Side-chain changes in a nanobody directed at a PIN domain protein

The starting design was a 116-residue nanobody modelled against a PIN domain-containing protein from Actinomycetota. Residues are numbered sequentially along each chain, without an antibody scheme.

Target sequence: MKPARRRVVLDTNVYISAYGLGGKPAALMRAAILSEYTLITSPAILTEVADKLYEVLGFDDEHVRDVIRQIARVAEVVRPTDRVHILADDADNRVLECAVAGEADLIVSGDKHLLDLGAYESVRVARVAELLGEMRL

Starting nanobody: QVQLQESGGGLVQPGGSLRLSCAASGDISSFYAMGWYRQSPGKQRELVATISRRGRPYHVYSVKGRFTISRENAKNAWYLQMNSLKPEDTGVYYCHARPSIFSESWGQGTQVTVSS

Backbone model:
Amino acid sequence: MKPARRRVVLDTNVYISAYGLGGKPAALMRAAILSEYTLITSPAILTEVADKLYEVLGFDDEHVRDVIRQIARVAEVVRPTDRVHILADDADNRVLECAVAGEADLIVSGDKHLLDLGAYESVRVARVAELLGEMRL
Amino acid sequence: QVQLQESGGGLVQPGGSLRLSCAASGDISSFYAMGWYRQSPGKQRELVATISRRGRPYHVYSVKGRFTISRENAKNAWYLQMNSLKPEDTGVYYCHARPSIFSESWGQGTQVTVSS
Repeated sequence: MKPARRRVVLDTNVYISAYGLGGKPAALMRAAILSEYTLITSPAILTEVADKLYEVLGFDDEHVRDVIRQIARVAEVVRPTDRVHILADDADNRVLECAVAGEADLIVSGDKHLLDLGAYESVRVARVAELLGEMRL
Repeated sequence: QVQLQESGGGLVQPGGSLRLSCAASGDISSFYAMGWYRQSPGKQRELVATISRRGRPYHVYSVKGRFTISRENAKNAWYLQMNSLKPEDTGVYYCHARPSIFSESWGQGTQVTVSS
């Protein structure tokens, strides 16, 4: 029996790096589009991604809307019912609750606070390069 | 597959001006975005300016008011006018395009050096 595809939550800044810089974060987005892993996200994460695409990368409203629509089409969108309050950064708490609600195997982040947490319940925290290496990409 | 070629880099004194040009191998009128990034030694490549399909420019804070991005669909080209140049603007400048949501193209880069 082949193992199931990994279930992965990306933090917001991984999306911003993918669309702004390319490189390894963009490779992770392409892998999601090709269904090499199951991308999990939530409305809260998508809202923060939309805000940063506009504010940080200068995407206009049409471009932001098209990016968000495509992410939502590719990803499994979950709606957490339990709020998490264990980290100071509320956006990081939204990532944790998304991962729990989506039964994710890992969270991918470059954020020090999430990486230092290491794991939350059954969800491991990893860097972009770690996941790409594990998928041999 | 769109190919991009930069021109217009060079050596200039502080306070001087340069105009970068990017030529695309195909029609740019439908691109989501086109723009300019730069990379200084020892640093990551960073966004400088972008212009949207509808012509909305965006400039990062460090260049706002000094740099102006523009485009010319008829020539399949876009430009970066760089005024009041500072030594910290030194780096390799890359033109960049997003023909679609999931595709991007990069130029080879042109050196800009600002020093006395």

The nanobody sat across two helical regions and their adjoining loops. Its CDR2 lay along target residues 55 to 62, with Arg53 and Arg54 forming salt bridges to the target's Glu62. CDR1 met target His63 and Asp66, while CDR3 reached target Tyr19, Ile33, Asp66 and Gln70. All structures and effects of changes were inferred by computation, not measured. Each mutant was compared with the parent sequence, the best design at that point.

1. The first mutant combined Ala33 to Val and Tyr58 to Phe. Ala33 had grazed target His63, while Tyr58 lay against target Leu57 and Gly58 and hydrogen bonded to the backbone of Glu55 and Val56. The changes left the nanobody a stronger predicted binder and were kept. Val33 packed on target Phe59 and His63, and Phe58 covered target residues 55 to 58. Added nonpolar contact may have outweighed the lost hydrogen bonds, although neither change was isolated.

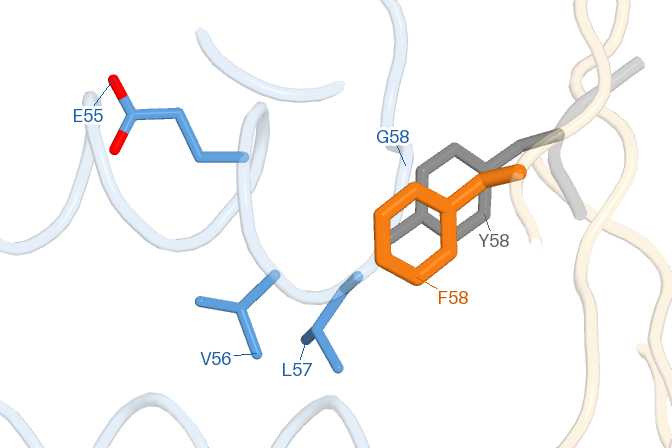
Tyr58 to Phe beside target Glu55 to Gly58, with the old side chain gray, the new one orange and target residues blue. Only one of the repeated predictions is pictured each time, with dashes for its possible hydrogen bonds; the discussion ignores those that don't recur across predictions.

2. Tyr32 to Phe, Arg56 to Gly and Ile101 to Lys came next. Tyr32 had contacted target His63 and hydrogen bonded to Asp66, Arg56 had rested on target Tyr54, and Ile101 on target Asp66. Predicted binding was severely impaired, and no reliable pose emerged. The lost hydroxyl, the deleted arginine side chain or the charge at 101 could each have contributed.

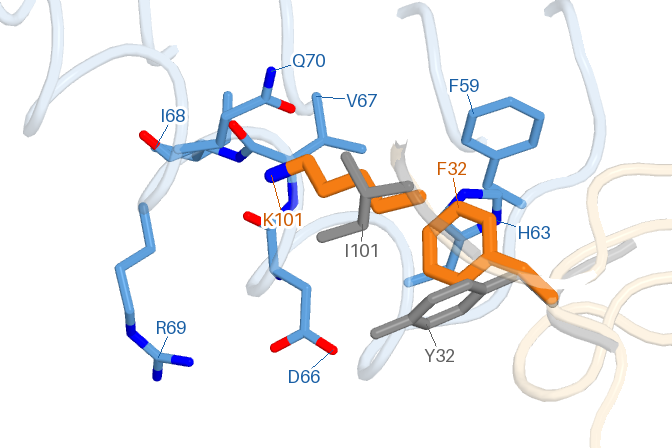
Tyr32 to Phe and Ile101 to Lys, laid onto the parent pose near target His63, Asp66 and Gln70.

3. Arg54 to Tyr altered a CDR2 residue that now only brushed target Asp60 and Glu62. Introducing it lowered predicted binding sharply, even though the tyrosine packed on and hydrogen bonded to target Glu62. A positive charge may have suited this acidic stretch even without close contact.

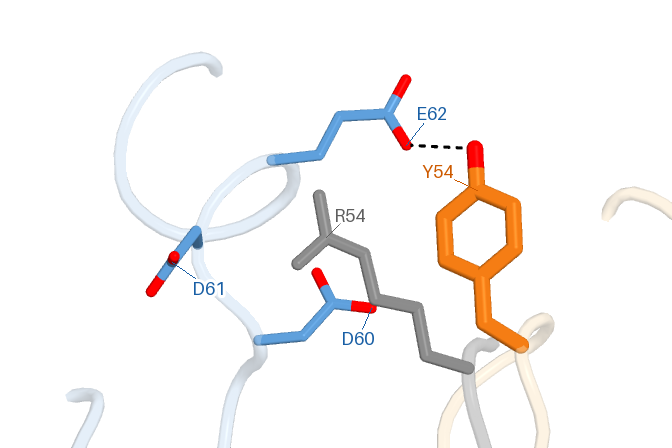
Arg54 to Tyr beside target Asp60, Asp61 and Glu62.

4. Arg56 to Thr, Phe102 to Tyr and Glu104 to Ser were made together. The original residues had, respectively, packed on target Tyr54, packed on target Ile33 and Gln70, and skimmed target Gly22. The computed result was a large decrease in binding. The complex could not be placed with confidence, so the cause remained unresolved.

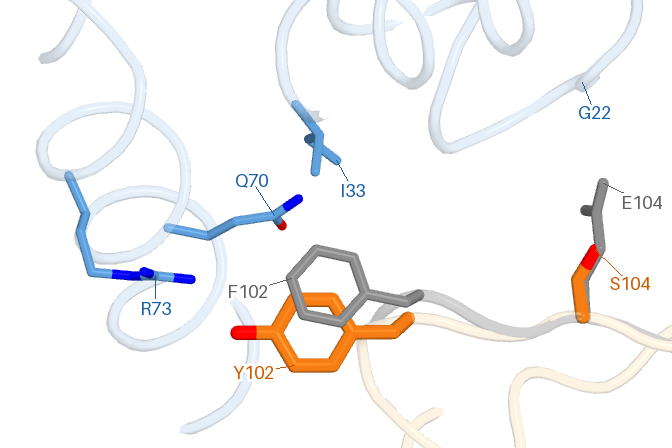
Phe102 to Tyr and Glu104 to Ser, laid onto the parent pose near target Gly22, Ile33 and Gln70.

5. Ser52 to Gly and Arg53 to Gln accompanied the reversion Phe58 to Tyr. Ser52 had lain against target Asp60, Arg53 had paired with target Glu62, and Phe58 had covered target residues 55 to 58. The predicted effect was strongly unfavorable. Gly52 scarcely reached the target, Gln53 bonded to target Asp60 and His63, and Tyr58 retained only target Glu55 and Val56. Losing the salt bridge and some packing plausibly cost more than the new bonds returned.

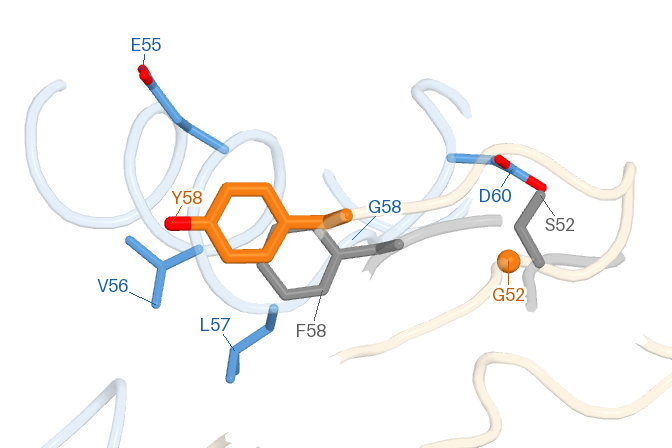
Phe58 to Tyr and Ser52 to Gly beside target Glu55 to Gly58 and Asp60.

6. Thr50 to Leu and Arg98 to Trp replaced two backbone-binding residues. Thr50 had hydrogen bonded to target Leu57, and Arg98 to target Ala18 and Tyr19. The pair left a far weaker predicted binder with no dependable pose. The larger hydrophobic replacements were probably unable to reproduce those bonds.

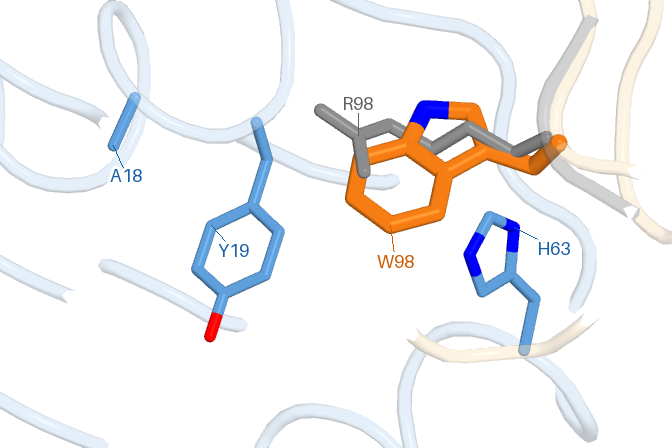
Arg98 to Trp, laid onto the parent pose near target Ala18, Tyr19 and His63.

7. This mutant carried Val33 to Ile, Arg56 to Gly and Phe102 to Tyr. Val33 had touched target Phe59 and His63, Arg56 target Tyr54, and Phe102 target Ile33 and Gln70. Modelled binding was greatly impaired. The isoleucine kept valine's partners, but Gly56 made no stable contact and Tyr102 only grazed target Gln70, which made those two the likelier causes.

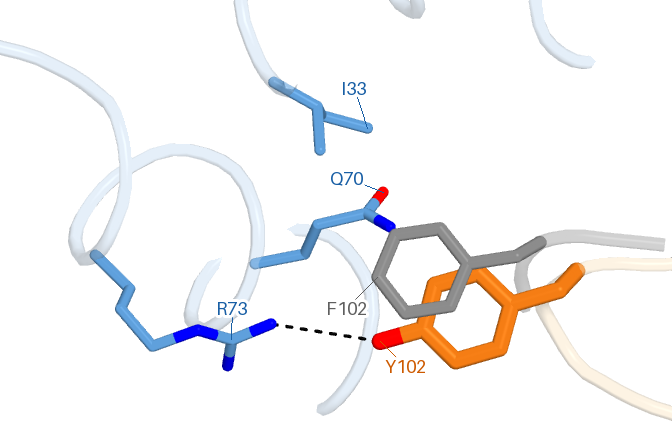
Phe102 to Tyr near target Ile33, Gln70 and Arg73.

8. Arg54 to Trp revisited the residue loosely associated with target Asp60 and Glu62. Introducing it reduced predicted binding steeply and left the pose uncertain. Together with the tyrosine mutant, this suggested that a neutral aromatic ring was a poor substitute for a flexible cation here.

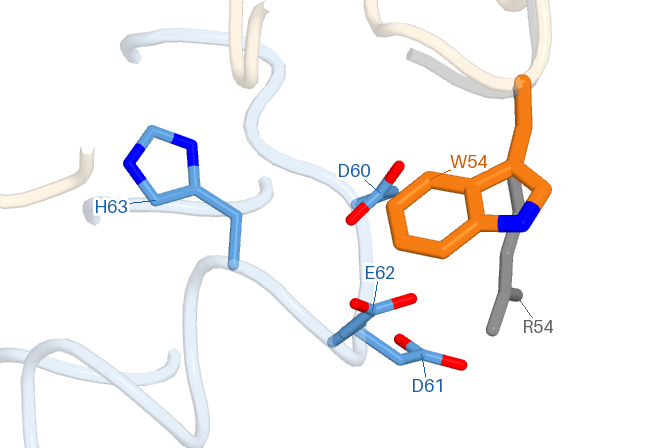
Arg54 to Trp, laid onto the parent pose near target Asp60 to His63.

9. Phe102 to Leu changed the CDR3 residue resting on target Ile33 and Gln70. The computed result was an increase in binding, and the change was kept. Leu102 packed instead on target Tyr19, Ala26, Met29 and Arg30, with a backbone hydrogen bond to Arg30. The nanobody's His96 and Arg98 gained bonds to the target's Gly20 backbone, while its Tyr37 lost one. The smaller branched side chain apparently settled into a hydrophobic patch that the ring had not occupied.

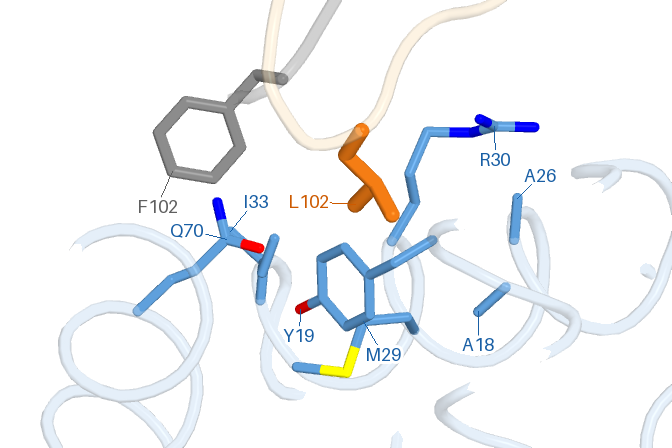
Phe102 to Leu among target Tyr19, Ala26, Met29, Arg30, Ile33 and Gln70.

10. Tyr32 to Asp, Thr50 to Tyr and His96 to Trp followed. The original residues had hydrogen bonded to the target at Asp66, the Leu57 backbone and the Gly20 backbone, respectively. The predicted effect was highly unfavorable, and no trustworthy pose was obtained. Repulsion between the new aspartate and target Asp66 was one possible cause, and crowding by the two large rings another.

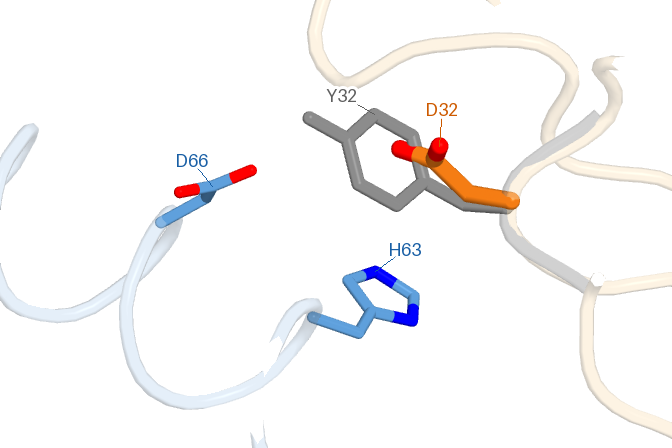
Tyr32 to Asp, laid onto the parent pose near target His63 and Asp66.

11. Ser103 to Asp affected a CDR3 residue with no persistent target contact. It left a roughly equally good predicted binder, and the parent sequence was retained. Asp103 also stayed clear of the target, and gains and losses at other positions apparently balanced.

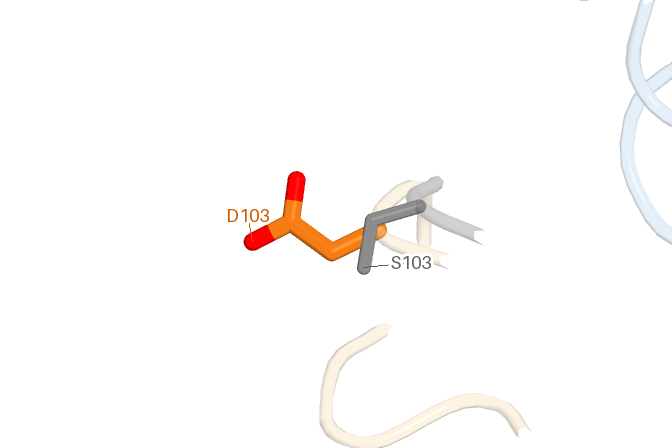
Ser103 to Asp, with no target residue close enough to be drawn.

12. Ser103 to Asp was then combined with Pro57 to Arg and Glu104 to Gln. Only Glu104 had engaged the target steadily, at Gly22 and the Gly23 backbone. Predicted binding improved, and all three changes were kept. Gln104 hydrogen bonded to the target's Leu21 backbone, Asp103 grazed target Arg30, and Arg57 made no stable contact, although the nanobody's Arg54 closed on target Asp60 and Glu62. Since Asp103 alone had been neutral, the gain probably involved the amide at 104 or an adjustment of CDR2 on replacing proline.

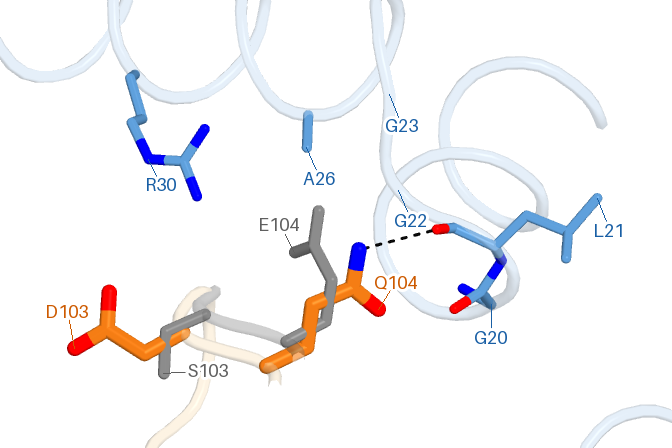
Glu104 to Gln and Ser103 to Asp near target Gly20 to Gly23 and Arg30.

13. Tyr32 to Gly was paired with Ile101 to Phe. Tyr32 had held target His63 and Asp66, and Ile101 had packed on target Tyr19, Asp66 and Gln70. Introducing them lowered expected binding greatly. Gly32 hardly met target His63, Phe101 lay on target Val67 and Gln70, and several CDR2 contacts disappeared. Both positions had released target Asp66, which may have loosened the wider interface.

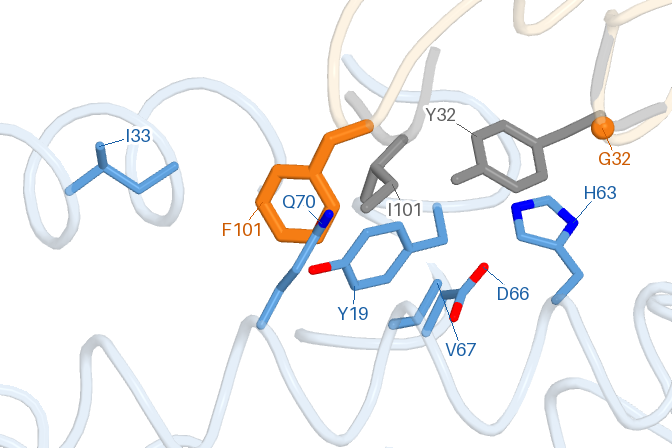
Ile101 to Phe and Tyr32 to Gly near target Tyr19, His63, Asp66, Val67 and Gln70.

14. This mutant carried Ser52 to His, Phe58 to His and His96 to Tyr. Ser52 had hydrogen bonded to target Asp60, Phe58 had covered target Glu55, Val56 and Gly58, and His96 had brushed target Gly20. The computed result was a decrease in binding. The new residues bonded to the target backbone at Gly58, Val56 and Gly20, respectively. These bonds apparently did not repay the loss of the Asp60 bond and of contacts made by the nanobody's Val33 and Thr50.

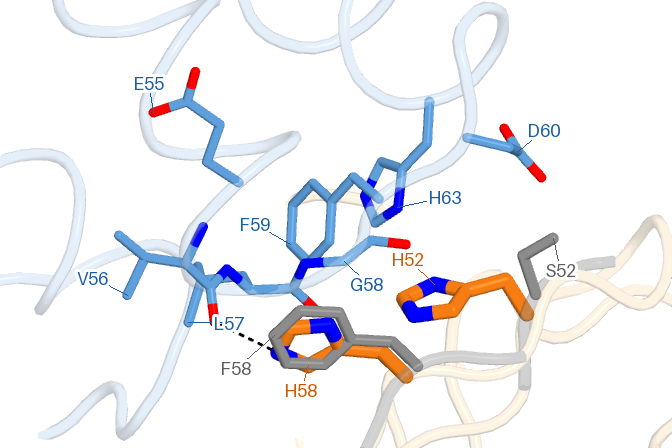
Phe58 to His and Ser52 to His beside target Glu55 to Asp60 and His63.

15. Arg56 to Ile replaced a residue that by now hydrogen bonded to the target backbone at Tyr54, Gly58 and Phe59. The predicted effect was strongly unfavorable. Ile56 merely packed on target Asp60, and the nanobody's Thr50 and Arg54 also lost hydrogen bonds. The long arginine and its guanidinium group had probably anchored CDR2 in a way isoleucine could not.

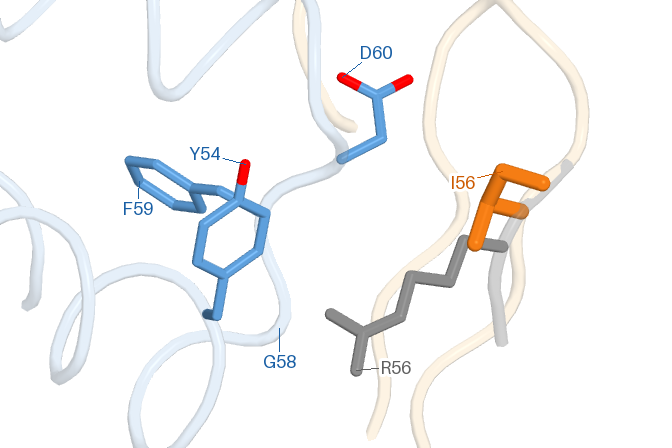
Arg56 to Ile near target Tyr54, Gly58, Phe59 and Asp60.

The best design was mutant 12, which carried Val33, Arg57, Phe58, Leu102, Asp103 and Gln104. Its interface was confidently modelled, and it was predicted to bind far better than the starting design.

Final nanobody: QVQLQESGGGLVQPGGSLRLSCAASGDISSFYVMGWYRQSPGKQRELVATISRRGRRFHVYSVKGRFTISRENAKNAWYLQMNSLKPEDTGVYYCHARPSILDQSWGQGTQVTVSS

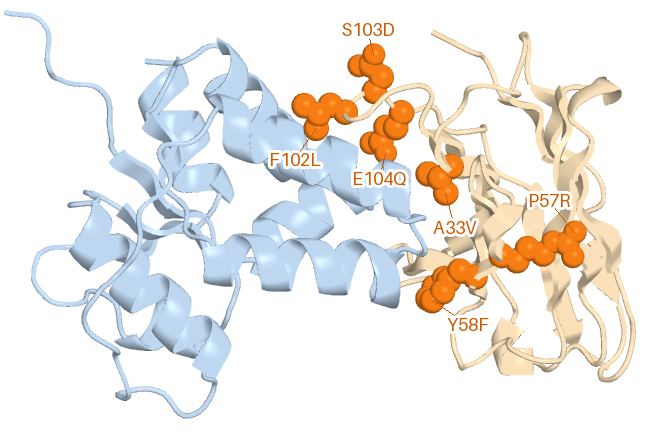
The final complex, with the target pale blue, the nanobody pale orange and side chains differing from the start as orange spheres.

The predictions favored arginines in CDR2 facing the target's acidic Asp60 to Glu62 stretch and the backbone before it. The evidence was clearest at nanobody positions 54 and 56, where single changes to aromatic and aliphatic residues, respectively, were costly. A single change also favored leucine over phenylalanine at 102, against target Tyr19 and Met29.

Combined changes gave more tentative support to the nanobody's Val33 on target His63, Phe58 along target Glu55 to Gly58, Arg53 at target Glu62, and Tyr32 and Ile101 at target Asp66. They likewise favored small hydroxyl side chains at nanobody positions 50 and 52, with Arg98 and Gln104 bonding to the target backbone between Ala18 and Leu21. Position 103 tolerated serine or aspartate. The changes to avoid, by these predictions, were those that removed the interface arginines or replaced hydrogen-bonding residues with bulky hydrophobic ones.